Tuning an antibody against a helix-turn-helix protein

The starting design is an antibody Fv that rests on helices and loops of its target, a helix-turn-helix type 11 domain-containing protein.

Target: MTIKPSKTQTSFLRRLLVAYLIDNDFNTVPKIIDATGMPRRTAQDTIKALHEIEVKIEQSARGEYRITDWGAVNKDWVKNNLRHVCEVLSYLNVEI

Starting design: VH: QITLKESGPTLVKPTQTLTLTCTVSGFDLAKSFIHWIRQPPGKALEWLGVIINEKFKAYNAAFMSRLTITKDNSKNQVVLTMNNMDPVDTATYYCARAGEDSPSFAYWGQGTLVTVSS VL: DIQMTQSPSSLSASVGDRVTITCKASQDIGIDIAWYQQKPGKAPKLLIYDVSNRATGVPDRFSGSGYGTDFTFTISSLQPEDIATYFCQQDSGRPYTFGQGTKLEIK

Numbering runs sequentially along each chain. VH F33, I52 and F56 gather around target F26, while VH H35 and VL Y96 hydrogen-bond to target D34, and VL R94 bonds to its backbone. VL D32, D50 and D91 form salt bridges with target R40.

All structures and binding outcomes here are in silico predictions, not measurements. Each round mutates the working design, the best so far, and is judged against it.

Problem 1. VL R94 hydrogen-bonds to the backbone of target D34. What does R to Y at position 94 do?

Solution. Predicted affinity decreases sharply, and the mutation is dropped. No reliable pose emerges, but tyrosine may be a poor substitute for arginine's flexible reach toward backbone oxygens.

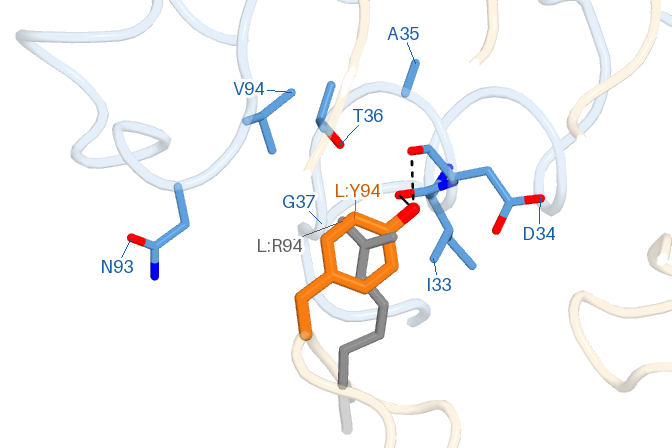
VL R to Y at position 94, with the old side chain gray, the new one orange and target residues, including D34 and T36, blue. These views use one predicted model apiece and draw its polar contacts as dashes; the text counts only contacts that most of the models share.

Problem 2. VL D32 pairs with target R40, and VL R94 holds the target backbone. How do D to L at position 32 and R to Q at position 94 fare together?

Solution. They underperform badly in silico and are discarded. Two charged contact residues disappear at once, and with no dependable structure, the blame cannot be divided.

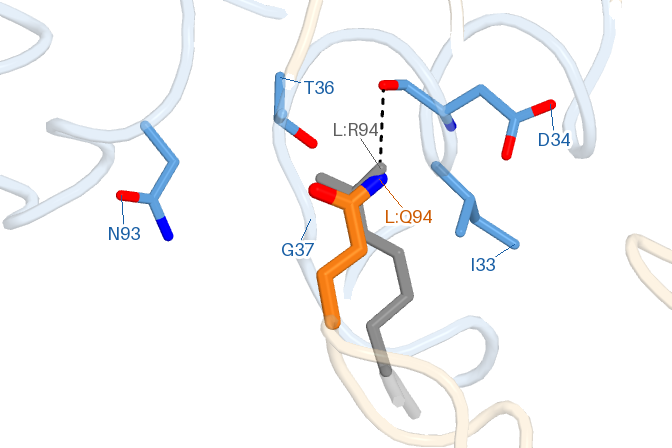
VL R to Q at position 94, near target D34, T36 and G37.

Problem 3. VH P103 leans on target R40. What follows from P to V at position 103, with R to L at position 94 of VL?

Solution. Predicted affinity falls steeply, so the starting design stays. The pose is uncertain. Leucine's side chain cannot hydrogen-bond to target D34, a plausible cost, though valine may contribute.

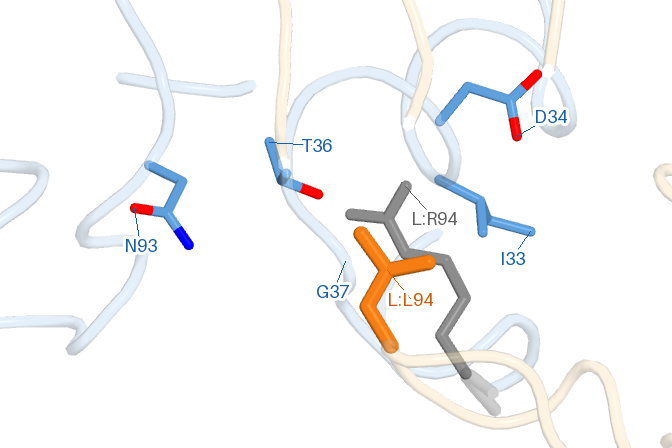
VL R to L at position 94, near target I33, D34 and G37.

Problem 4. VH F33 lies against target F26, K31, D34 and A35, while VH S102 grazes target P30 and R40. What about F to W at position 33 with S to K at position 102?

Solution. The pair greatly underperforms in silico and is set aside. It cannot be placed reliably. Tryptophan might crowd the site, or lysine might repel target R40.

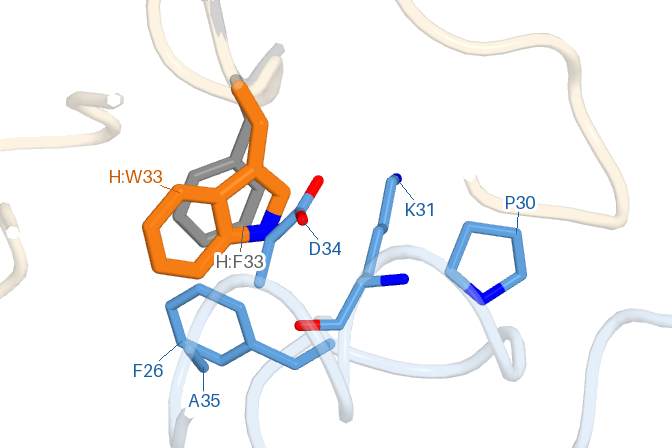
VH F to W at position 33, overlaid on the earlier pose beside target F26, K31 and D34.

Problem 5. VH F56 contacts target L21, F26, A35, V94 and I96. How does F to L at position 56 compare?

Solution. Predicted affinity increases, and the mutation is kept. Leucine meets target L82. Elsewhere, VH K31 gains a salt bridge with target D25, and VH I52 and A58 reach target A35 and L92, respectively, although VH F33 leaves target K31 and VH P103 leaves target R40. A smaller hydrophobic side chain seemingly lets VH settle differently.

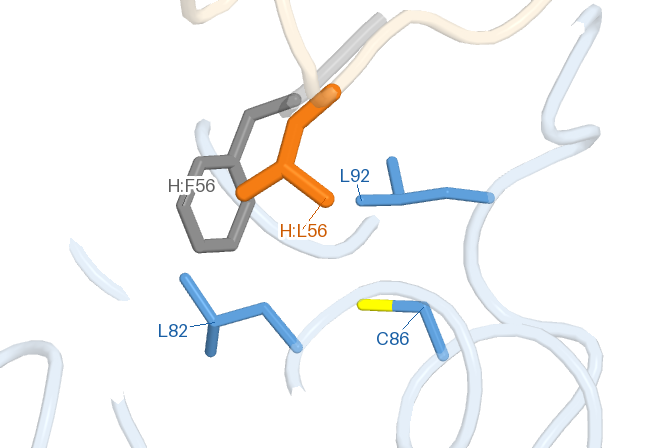
VH F to L at position 56, with the old binder overlaid on the new pose by target L82, C86 and L92.

Problem 6. VH F33 now touches target F26, D34 and A35. What comes of F to P at position 33?

Solution. It outperforms the working design in silico by a wide margin and is carried forward. Proline still touches target F26 and D34, and VL R94 gains a hydrogen bond to the backbone of target T36. The compact ring probably permits a closer fit.

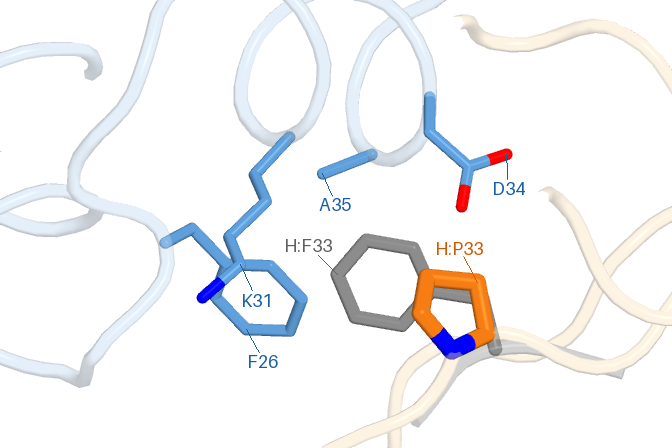
VH F to P at position 33, beside target F26, D34 and A35.

Problem 7. VL D32 forms a salt bridge with target R40. What happens with D to Y at position 32?

Solution. Predicted affinity decreases, so aspartate stays. Tyrosine lies against target R40 and R41, and the pose shifts. VH finds new contacts but loses its bridge to target D25 and some packing at target F26 and A35. The added packing apparently cannot repay those losses.

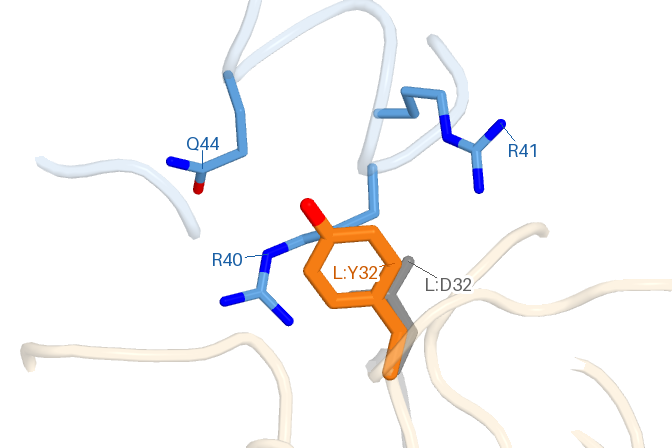
VL D to Y at position 32, with the old binder overlaid on the new pose by target R40, R41 and Q44.

Problem 8. VH K57 bridges to target E95 and bonds backbone to backbone with target N93. VL R94 bonds to the target backbone at D34 and T36. What do K to R at position 57 and R to I at position 94 bring?

Solution. A large decrease in predicted affinity rules them out. No trustworthy pose results. The VH mutation preserves charge, making the loss of the VL arginine the likelier cause, though neither is isolated.

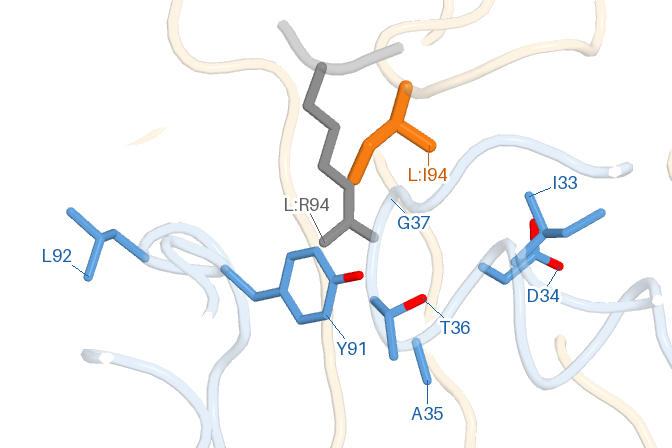
VL R to I at position 94, near target D34, T36 and Y91.

Problem 9. VL I31 rests on target R40, and VL D91 skims target I33. How do I to Y at position 31 and D to S at position 91 perform?

Solution. Predicted affinity is essentially unchanged, and neither is kept. Neither new residue holds a lasting contact, and VH P103 leaves target D34, suggesting that these contacts matter little here.

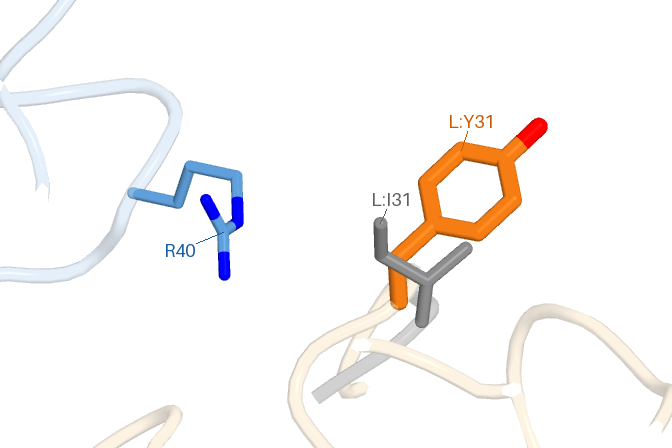
VL I to Y at position 31, with target R40.

Problem 10. VL R94 touches target G37 alongside its bonds to target D34 and T36. What does R to Y at position 94 do in this working design?

Solution. It underperforms in silico, and arginine remains. Tyrosine keeps the bond to target D34 and lies against T36 and G37, but the bond to T36 is gone, which may explain the cost.

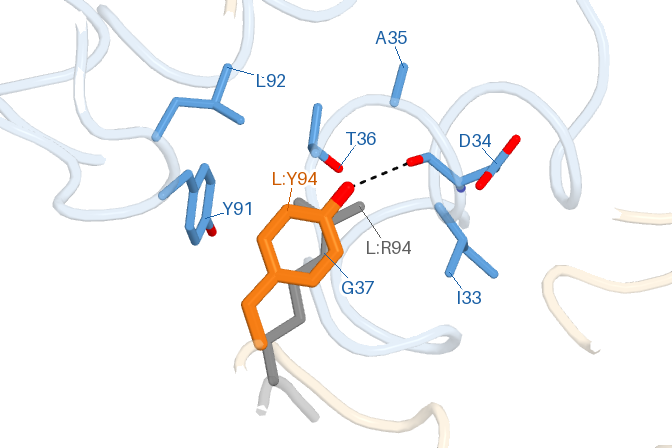
VL R to Y at position 94, beside target D34, T36 and G37.

Problem 11. VH E100 brushes target P30 and K31, and VL R94 retains its backbone bonds. What about E to D at position 100 with R to L at position 94?

Solution. Predicted affinity decreases greatly, and both are dropped. There is no credible pose to inspect, but the result fits the earlier losses whenever this arginine is replaced.

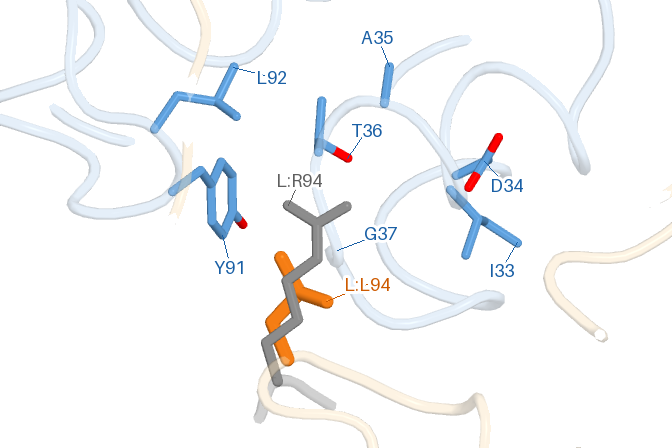
VL R to L at position 94, overlaid on the earlier pose near target D34, T36 and G37.

Problem 12. VL D91 and Y96 both graze target I33, and Y96 also grazes target G37. What follows from D to N at position 91 and Y to R at position 96?

Solution. The pair outperforms the working design in silico and joins it. VL N91 remains peripheral, while VL R96 hydrogen-bonds to the backbone of target I33. VL R94 adds a bond to the backbone of target A35, and VH P103 meets target P30. A more positive loop may suit the carbonyls at this helix end, though neither mutation earns sole credit.

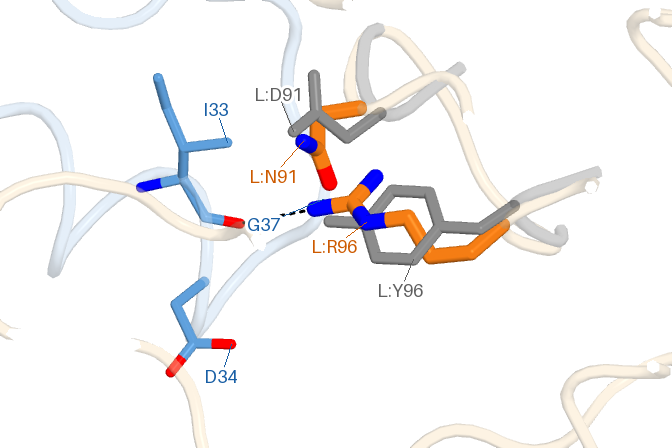
VL Y to R at position 96 and D to N at position 91, by target I33, D34 and G37.

Problem 13. VH D101 skims target P30, and VL D50 pairs with target R40. How do D to G at position 101 and D to R at position 50 fare?

Solution. They perform about level in silico and are not adopted. VL R50 lies against target R40 despite their like charges, and VH A58 leaves target L92. The contacts do not explain this tolerance.

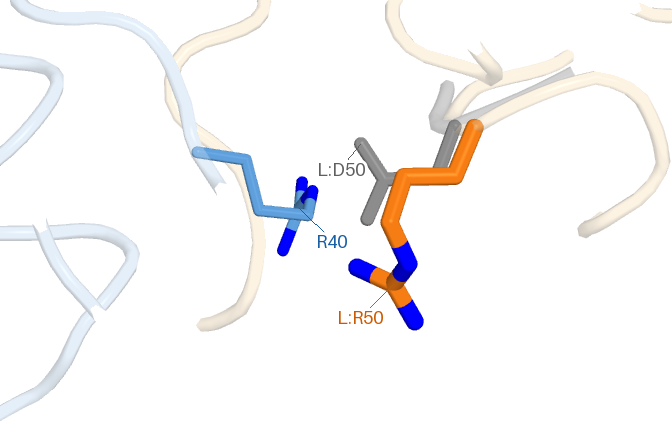
VL D to R at position 50, with target R40.

Problem 14. VH I52 sits against target F26 and A35. What does I to L at position 52 do?

Solution. Predicted affinity holds steady, so the working design stands. Leucine keeps those contacts and adds target L92, apparently too little to matter alone.

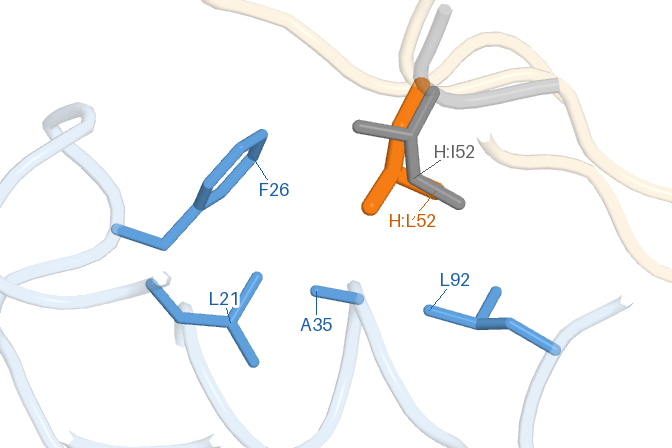
VH I to L at position 52, among target F26, A35 and L92.

Problem 15. The backbone of VH Y59 bonds to target N93, and VH D101 brushes target P30. What comes of Y to R at position 59 with D to F at position 101?

Solution. The result is roughly a tie in silico, and neither is retained. Arginine trades the bond for a salt bridge with target E95, perhaps an even exchange, while phenylalanine hardly engages.

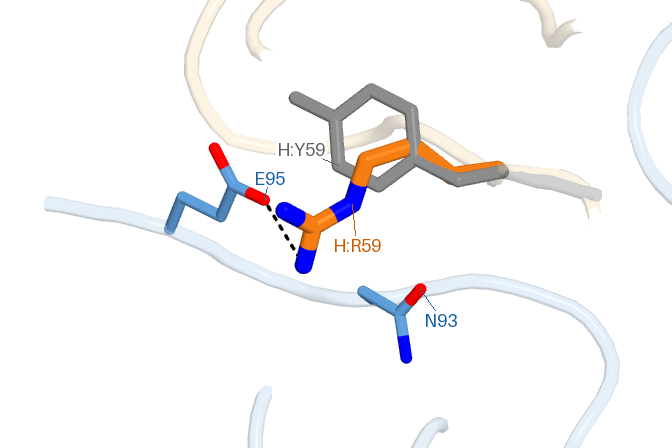
VH Y to R at position 59, near target N93 and E95.

Problem 16. VH I52 touches target F26 and A35, while VH N53 has no consistent contact. What about I to L at position 52 with N to T at position 53?

Solution. Predicted affinity increases, and both are kept. VH L52 again reaches target L92, which VH L56 and A58 release. Since leucine alone makes no difference, threonine seems to matter, by itself or in combination. It has no stable target contact, so it may act through loop shape.

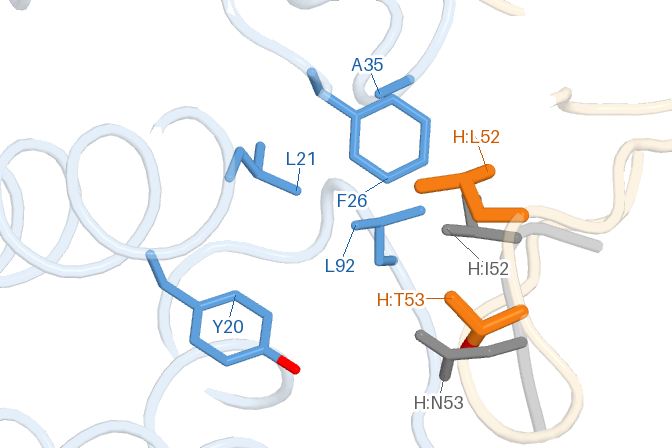
VH I to L at position 52 and N to T at position 53, by target F26, A35 and L92.

The best design comes from round 16 and far outperforms the start in silico. It carries VH P33, L52, T53 and L56, with VL N91 and R96.

Final design: VH: QITLKESGPTLVKPTQTLTLTCTVSGFDLAKSPIHWIRQPPGKALEWLGVILTEKLKAYNAAFMSRLTITKDNSKNQVVLTMNNMDPVDTATYYCARAGEDSPSFAYWGQGTLVTVSS VL: DIQMTQSPSSLSASVGDRVTITCKASQDIGIDIAWYQQKPGKAPKLLIYDVSNRATGVPDRFSGSGYGTDFTFTISSLQPEDIATYFCQQNSGRPRTFGQGTKLEIK

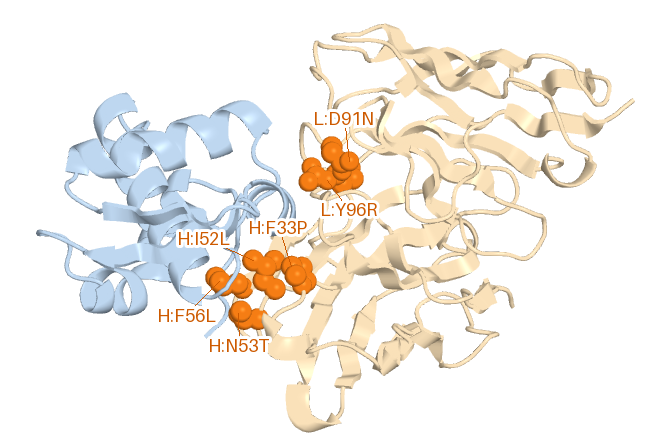
The final complex, with the target pale blue, the binder pale orange and side chains that differ from the start as orange spheres.

The predictions favor hydrogen-bond donors facing the target backbone from I33 to T36. VL R94, which ultimately also bonds to the backbone of target Y91, appears central, supported by VL R96 (introduced with N91) and by VH H35 at target D34. Around target F26, A35, L82 and L92, they favor modest hydrophobic side chains: VH P33, L56, and L52 paired with T53. VH K55 and K57 bond along the target backbone at E95 and N93, and VL D32 and D50 meet target R40, although D50 appears more negotiable.

For predicted affinity, avoid replacing VL R94, giving up the acid at VL position 32, or placing bulky aromatics at VH positions 33 and 56.